# A nanobody against a trypanosomatid serine protease

The target was a serine protease from Trypanosomatidae: MRTHGLAVVPSIVQPSPFLIRAICALYWKDTFLGSCVAIAPSIVVTAGHHYNAVRDDVGDFSVLTRPGHWAAVEYASKDSTYDVVVFWLCEEVTTHTSLRGYLPAVGAQVATVWLSPKPPHDAIVSPGVVIESEAERCVARGTVSMTGSSGAPVVDVFGEHIVGLHLTSNTRDGSRVSGFIPSRKLVSLFAEMWVEHARVLSSA

The starting design was a 114-residue nanobody: QVQLVETGGGLVQPGGSLRLSCTASGFTSYLNFRTWYRQAPGKQRELVAVINTDINYTNYTDSVRGRFTISRDNTKNMVYLQMNSLKPEDTAVYYCNVFGSRSWGQGTQVTVSS

Predicted starting complex, target first:
Amino acid sequence: MRTHGLAVVPSIVQPSPFLIRAICALYWKDTFLGSCVAIAPSIVVTAGHHYNAVRDDVGDFSVLTRPGHWAAVEYASKDSTYDVVVFWLCEEVTTHTSLRGYLPAVGAQVATVWLSPKPPHDAIVSPGVVIESEAERCVARGTVSMTGSSGAPVVDVFGEHIVGLHLTSNTRDGSRVSGFIPSRKLVSLFAEMWVEHARVLSSA
Amino acid sequence: QVQLVETGGGLVQPGGSLRLSCTASGFTSYLNFRTWYRQAPGKQRELVAVINTDINYTNYTDSVRGRFTISRDNTKNMVYLQMNSLKPEDTAVYYCNVFGSRSWGQGTQVTVSS
Repeated sequence: MRTHGLAVVPSIVQPSPFLIRAICALYWKDTFLGSCVAIAPSIVVTAGHHYNAVRDDVGDFSVLTRPGHWAAVEYASKDSTYDVVVFWLCEEVTTHTSLRGYLPAVGAQVATVWLSPKPPHDAIVSPGVVIESEAERCVARGTVSMTGSSGAPVVDVFGEHIVGLHLTSNTRDGSRVSGFIPSRKLVSLFAEMWVEHARVLSSA
Repeated sequence: QVQLVETGGGLVQPGGSLRLSCTASGFTSYLNFRTWYRQAPGKQRELVAVINTDINYTNYTDSVRGRFTISRDNTKNMVYLQMNSLKPEDTAVYYCNVFGSRSWGQGTQVTVSS
């Protein structure tokens, strides 16, 4: 720091370029809904509340990748209990990341990496600290409360691993908190969804 | 580009055992799921078994549950399928795969016949 008499407080978490490139903008028709994460060449995961299976046509959904490519959604599997939806894409995307089964400990430093609602959807890093850690739900004290943050990855302090998916923002004791599903649970939910979808792939 | 090589197939009598092996290279693990599928002549390819050691998860199709065991050696990046109590209806070409890949290896033939 070379600023005279003033401190610039940069983000202490610097997400890896590979992780950032896996974050996609989720759209319904021409409307930005939020962030999602490409976890395989043709699969993204996001907050379940972005998709209403009764009212929505899955064909109206698409993702915009960081390099600027659009991919339409062809199939959706939603778990309403845990507020997670997995979208299968009509084509492969070139920018995706690994998702491993982590459960961050209380006291762990994390950050939510989410997309600005306005094009070109710059990545925004919102640091936090895990204050509750349960097998099915975690809470971090942090600053994320903006439109577009639902479905964004929560990453570890080194910015190299996704430890969860941000789902809700609330206020607790005068501080903002992020409710997120830990990636260990997210991978477990996906296992069941994928087994069901694999029967469809096997019939092709 | 994913490269999948299945080995260990062969001809065996009913009630016999075989152990299949799978190597996979040229991929970045997306989700740490590894699988076995099989395809009998004139039939659709079907899921047989799946494993993810990060979350202590295994699953099997009902017809093989209790007879087949999927396992993984992460240090050698190997996946195995131990097949016990083999039946004629287990006759198929067996394929391993990694999650998210639409590429397939050559497979390994398992034939269960008297």

All structures and binding effects here were computed, not measured. Residues are numbered sequentially along each chain, without an antibody numbering scheme.

The nanobody lay across a target helix and neighbouring loops. Its Phe33 and Phe99 met the target's Phe190 and Trp194, while Ile55 and Tyr57 lined the same helix. Binder Tyr30 and Leu31 reached the target's Leu99, and binder Asp54 paired with target Arg100. Each design was compared with the best so far, called the parent sequence.

## The helix face

Phe33Leu made for a worse predicted binder. The ring had covered the target's Val187, Phe190, Ala191 and Trp194, and the variant could not be placed reliably. Leucine may have filled this patch too loosely in this sequence.

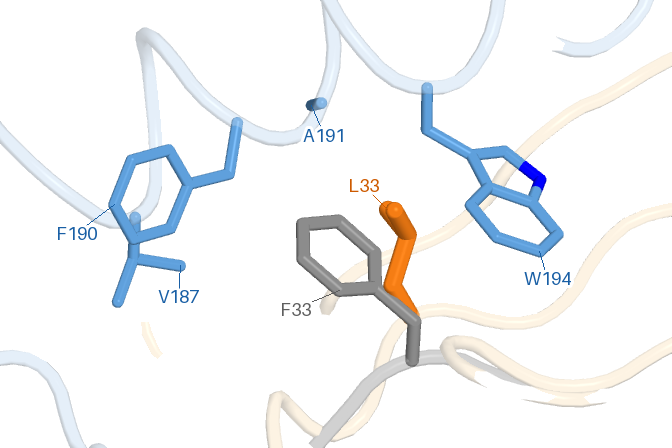
Phe33Leu beside target Val187, Phe190, Ala191 and Trp194, with the old side chain gray, the new orange and target residues blue. Dashes in these pictures mark polar contacts in a single prediction; some don't hold up in repeat predictions, and the text doesn't count them.

The Ile55Ser, Tyr57Asp and Phe99Leu variant underperformed the parent sequence in predicted binding. No dependable pose emerged. All three substitutions shrank side chains lying against the helix, and aspartate might have repelled target Glu192, but their effects could not be separated.

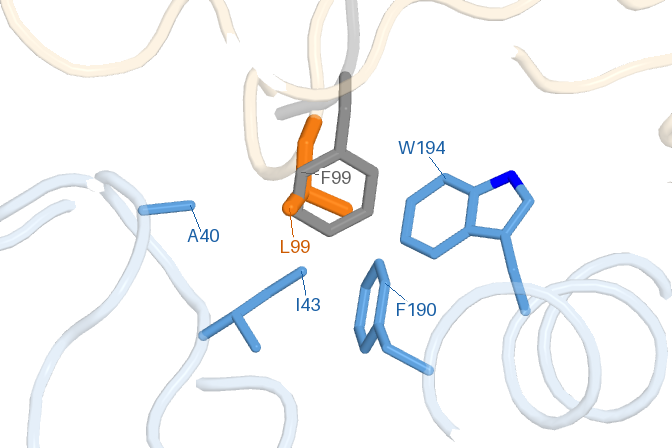
Phe99Leu with target Ala40, Ile43, Phe190 and Trp194.

## CDR3 and the surrounding patch

Gly100Tyr improved predicted engagement and was carried forward. Glycine had only grazed the target's Ala40 and Pro41. Tyrosine packed against both and Ile43, and hydrogen-bonded to Glu92 and to the side chain and backbone of Ser42. A ring with a polar tip apparently suited this mixed surface.

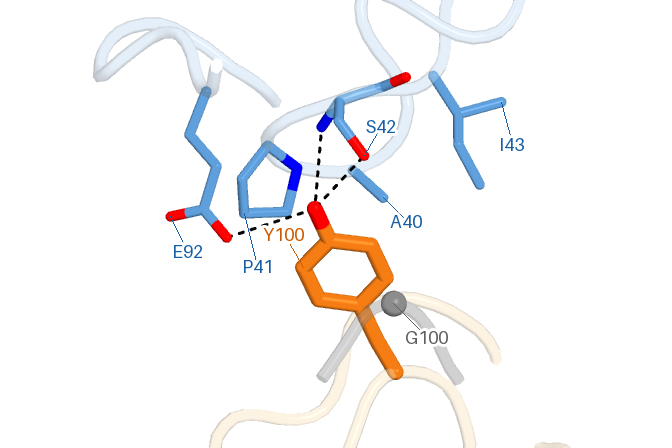
Gly100Tyr with target Ala40, Pro41, Ser42, Ile43 and Glu92.

Leu31Phe with Phe99Ile was predicted to reduce affinity. Position 31 lost its hold on target Leu99 and Phe190, while Ile99 kept Phe190 and Trp194 but fell short of Ala40. Binder Tyr30 also lost its backbone hydrogen bond to target Leu99. Either substitution could have been responsible.

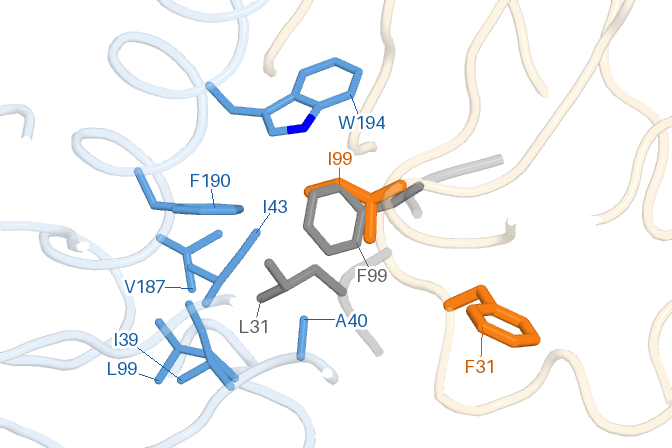
Phe99Ile and Leu31Phe with target Ala40, Leu99, Phe190 and Trp194.

Tyr100Ala gave a likely poorer binder in the prediction. Alanine merely brushed target Ala40 and Pro41, and the hydrogen bonds to Ser42 and Glu92 disappeared. As with glycine, a small residue seemed unable to span the gap.

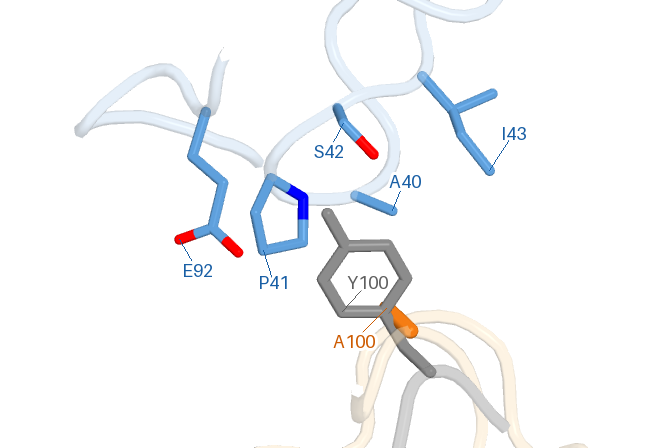
Tyr100Ala with target Ala40, Pro41, Ser42 and Glu92.

## CDR1 and CDR2 against the helix and loops

After Phe33Asp, the modelled interface was plausibly far less stable. The variant had no trustworthy placement. A carboxylate facing target Phe190 and Trp194 would probably have shed water without finding a polar partner.

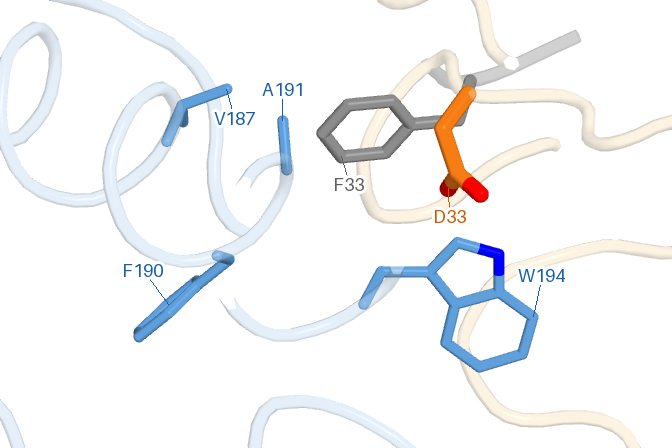
Phe33Asp with target Val187, Phe190, Ala191 and Trp194.

Asp54Pro made for a much worse predicted binder. It removed the salt bridge to target Arg100, and the pose became uncertain. Proline also restricts the backbone, so either lost charge or a distorted CDR2 could have mattered.

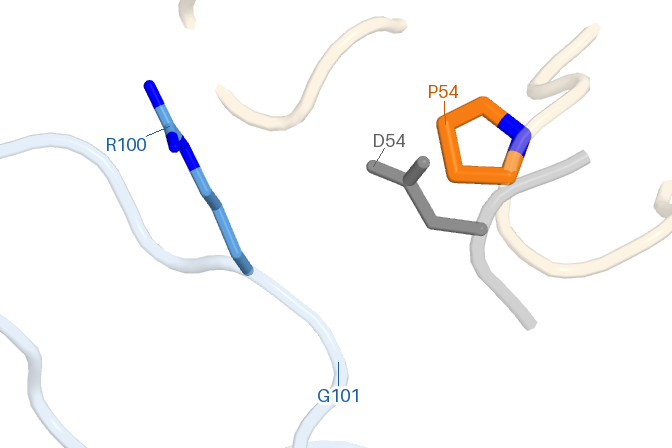
Asp54Pro with target Arg100 and Gly101.

The Tyr30Ile variant fell far below the parent sequence in predicted binding. Tyrosine had rested on target Ala40, Pro41 and His96 while its backbone bonded to Leu99. No reliable complex was obtained, suggesting that the shorter, branched isoleucine could not replace the ring.

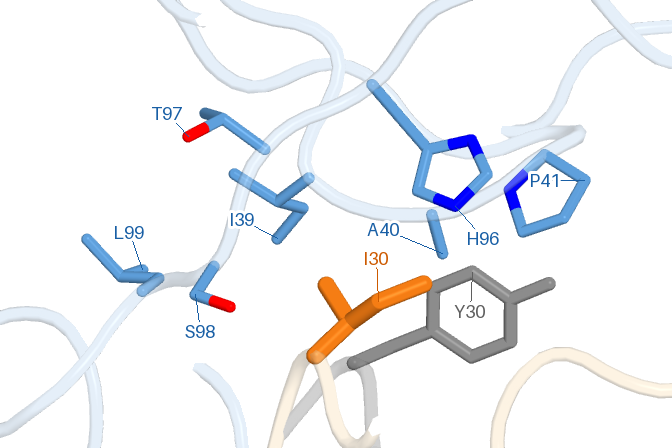
Tyr30Ile with target Ala40, Pro41, His96 and Leu99.

Tyr30Arg with Arg102Tyr sharply reduced predicted engagement. The pair removed both the ring beside target Pro41 and the salt bridge from binder Arg102 to target Glu92. With the pose unresolved, neither loss could be singled out.

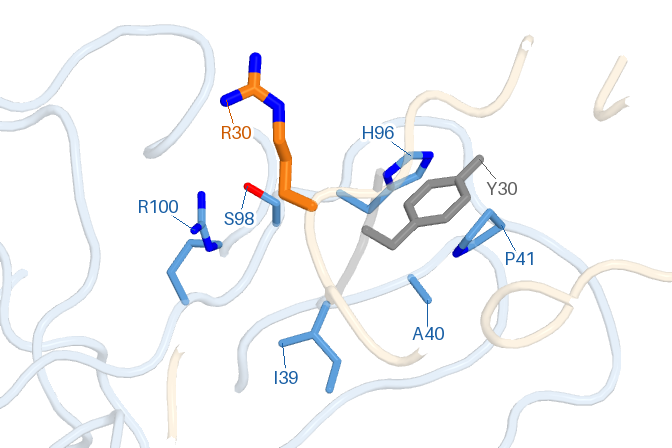
Tyr30Arg, overlaid on the parent pose, with target Ala40, Pro41, His96 and Arg100.

Tyr30Phe, Asp54Gly and Ile55Trp together were predicted to lower affinity greatly. Again the binder could not be positioned with confidence. It had lost a hydroxyl and the charge paired with target Arg100, and gained bulk where isoleucine had met Arg184, Val187 and Ser188. Any of these might have contributed.

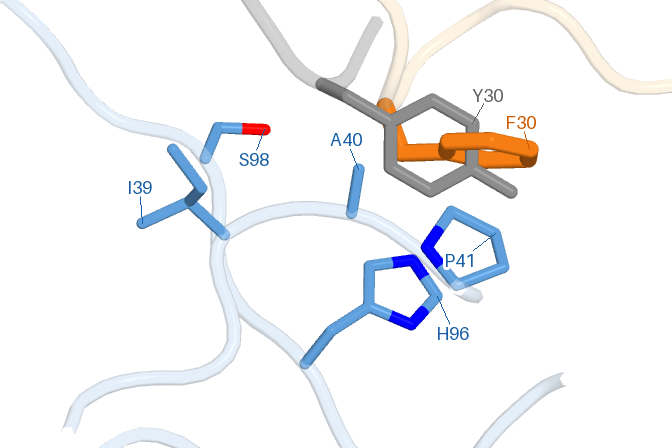
Tyr30Phe with target Ala40, Pro41 and His96.

## The rim and centre of the CDR1 contact

Ser29Val gave a likely better binder by prediction and entered the parent sequence. Both serine and valine only skimmed target Ser98, so the contacts did not explain the gain.

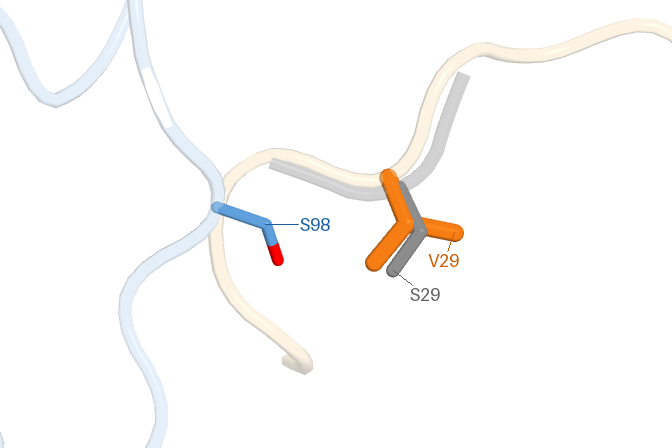
Ser29Val beside target Ser98.

After Leu31Ile and Asn52Ala, the modelled interface was plausibly much more stable, and both were kept. Leu31 had packed on target Ile39, Leu99, Val187 and Phe190, yet Ile31 made no persistent contact in this model. Position 52 remained at the fringe of Val187.

The pose shifted, however. Binder Tyr30 left target Ala40, Pro41 and His96 for Arg100, binder Asn32 bonded to the backbone of target Leu99, and binder Leu47 reached target Trp194. The benefit may have come from this reseating, though neither substitution was isolated.

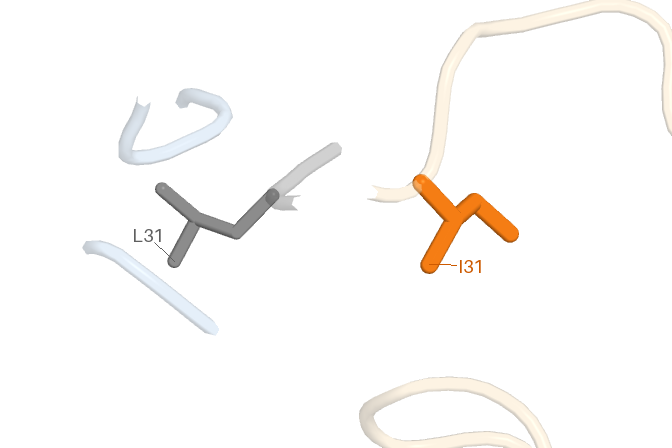
Leu31Ile, with the old binder overlaid on the new pose and no target residue near enough to draw.

Phe33Leu, Asn56Asp and Arg102Lys made for a better predicted binder and were all carried forward. Leu33 kept target Phe190 and Trp194, giving up Leu99 and Val187 for Ala191. Position 56 stayed without a steady partner, and Lys102 preserved the salt bridge to target Glu92. Binder Tyr30 returned to target Ala40 and Pro41.

Phe33Leu alone had hurt the starting design. Its acceptance here probably depended on the intervening or accompanying substitutions, and did not show that leucine itself caused the gain.

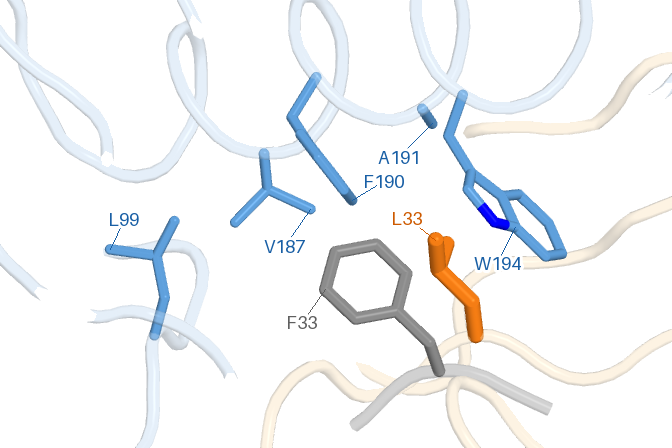
Phe33Leu with target Leu99, Val187, Phe190, Ala191 and Trp194.

The Ile31Val, Phe99Val and Lys102Phe variant substantially underperformed the parent sequence in predicted binding. Ile31 had by then settled against target Ile39, Leu99 and Phe190, contacts that valine failed to hold. Val99 lost target Ala40, and Phe102 could not form the Glu92 salt bridge. Reduced packing and lost charge were both plausible causes.

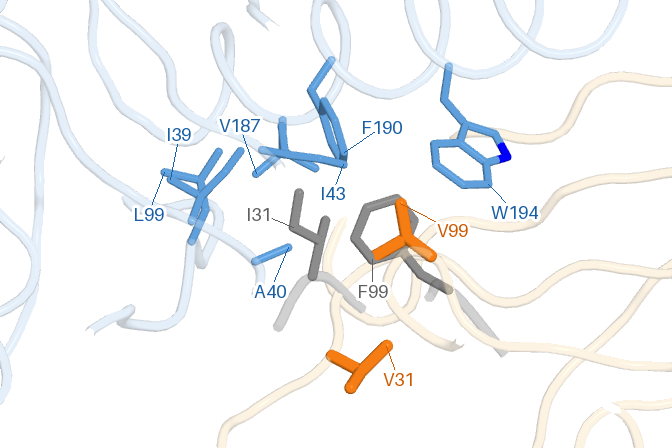
Phe99Val and Ile31Val with target Ile39, Ala40, Leu99, Phe190 and Trp194.

## CDR2 and CDR1 along the helix

Tyr57Trp left predicted engagement comparable to that of the parent sequence, which was retained. Tryptophan covered the same target residues, Ser188, Ala191 and Glu192, but dropped the hydrogen bond to Glu192. That bond seemed dispensable, though a new one between binder Asn59 and target Arg199 may have compensated.

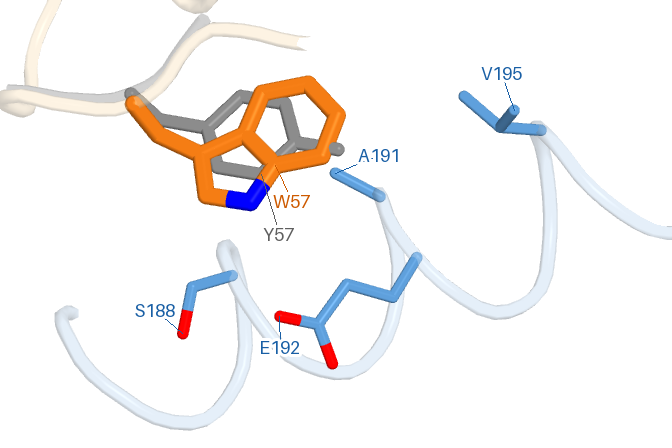
Tyr57Trp with target Ser188, Ala191 and Glu192.

Tyr57Arg was predicted to reduce affinity. Arginine touched only target Ser188 and formed no salt bridge with Glu192, while binder Leu33, Thr35 and Val50 all lost target Trp194. Together with the tryptophan result, this suggested that a broad ring helped seat the binder on the helix.

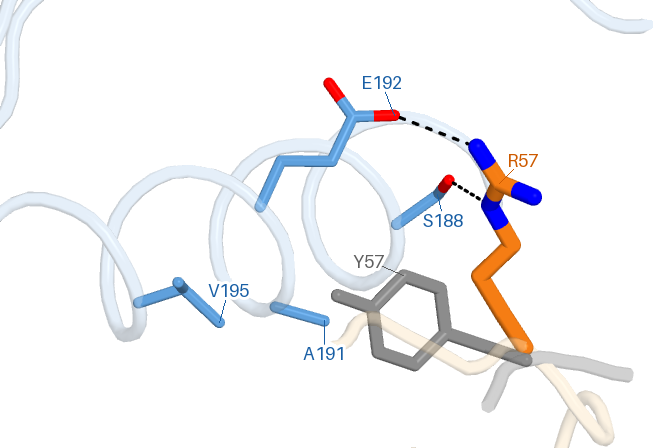
Tyr57Arg with target Ser188, Ala191 and Glu192.

Tyr30Phe, Leu33Arg and Tyr57Val gave a likely far poorer binder in the prediction. No credible pose was found. A charge facing target Phe190 and Trp194 was a reasonable suspect, as with Phe33Asp, but the design also removed the hydroxyl at position 30 and the ring at 57.

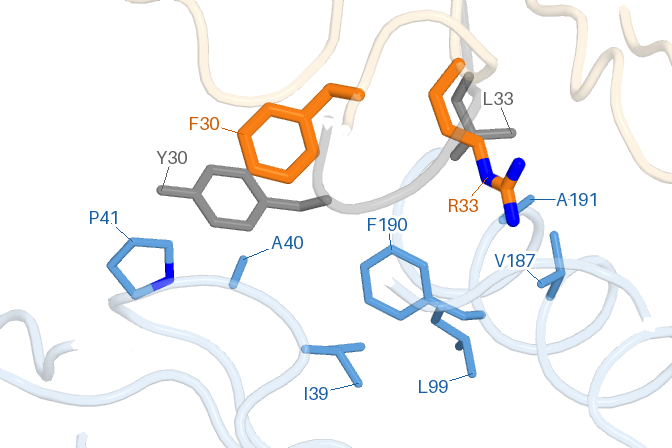
Tyr30Phe and Leu33Arg, overlaid on the parent pose, with target Ala40, Pro41, Phe190 and Ala191.

After Ile55Pro, the modelled interface was plausibly much less stable. Proline still touched target Arg184, Val187 and Ser188 but lost Gly101, and binder Val50 slipped off target Trp194. These modest changes hardly accounted for so large a drop, and backbone strain may have contributed.

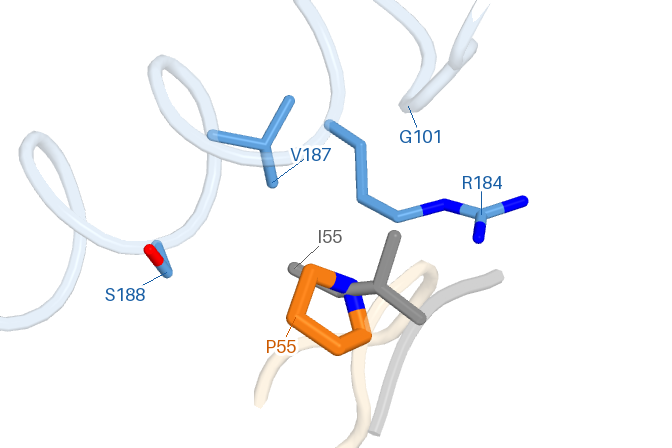
Ile55Pro with target Gly101, Arg184, Val187 and Ser188.

## The assembled interface

The best design carried Ser29Val, Leu31Ile, Phe33Leu, Asn52Ala, Asn56Asp, Gly100Tyr and Arg102Lys. It was predicted to bind far better than the start, with a confidently modelled interface.

Its sequence was: QVQLVETGGGLVQPGGSLRLSCTASGFTVYINLRTWYRQAPGKQRELVAVIATDIDYTNYTDSVRGRFTISRDNTKNMVYLQMNSLKPEDTAVYYCNVFYSKSWGQGTQVTVSS

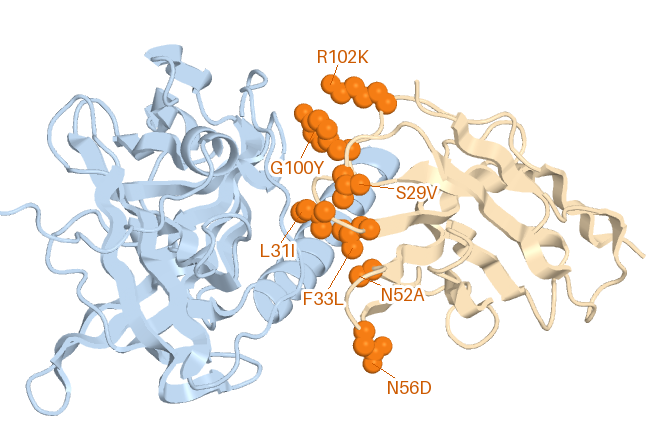
The final complex, with the target pale blue, the binder pale orange and side chains differing from the start as orange spheres.

The predictions favored hydrophobic cover for the target's Phe190 and Trp194, supplied by binder Ile31, Leu33 and Phe99. Position 33 accepted phenylalanine or leucine depending on context. Smaller residues at 99 accompanied only poorer designs, though none was tested alone. Further along the helix, the models favored isoleucine at 55 and an aromatic ring at 57.

Around target Ala40 and Pro41, they favored binder Tyr30 and Tyr100, the latter also bonding to target Ser42 and Glu92. The best designs kept arginine or lysine at 102 opposite Glu92. They also kept Asp54, which in the final model bonded to the backbone of target Gly101.

The predictions argued against charge at binder position 33, proline at 54 or 55, arginine at 57, isoleucine at 30 and a small side chain at 100.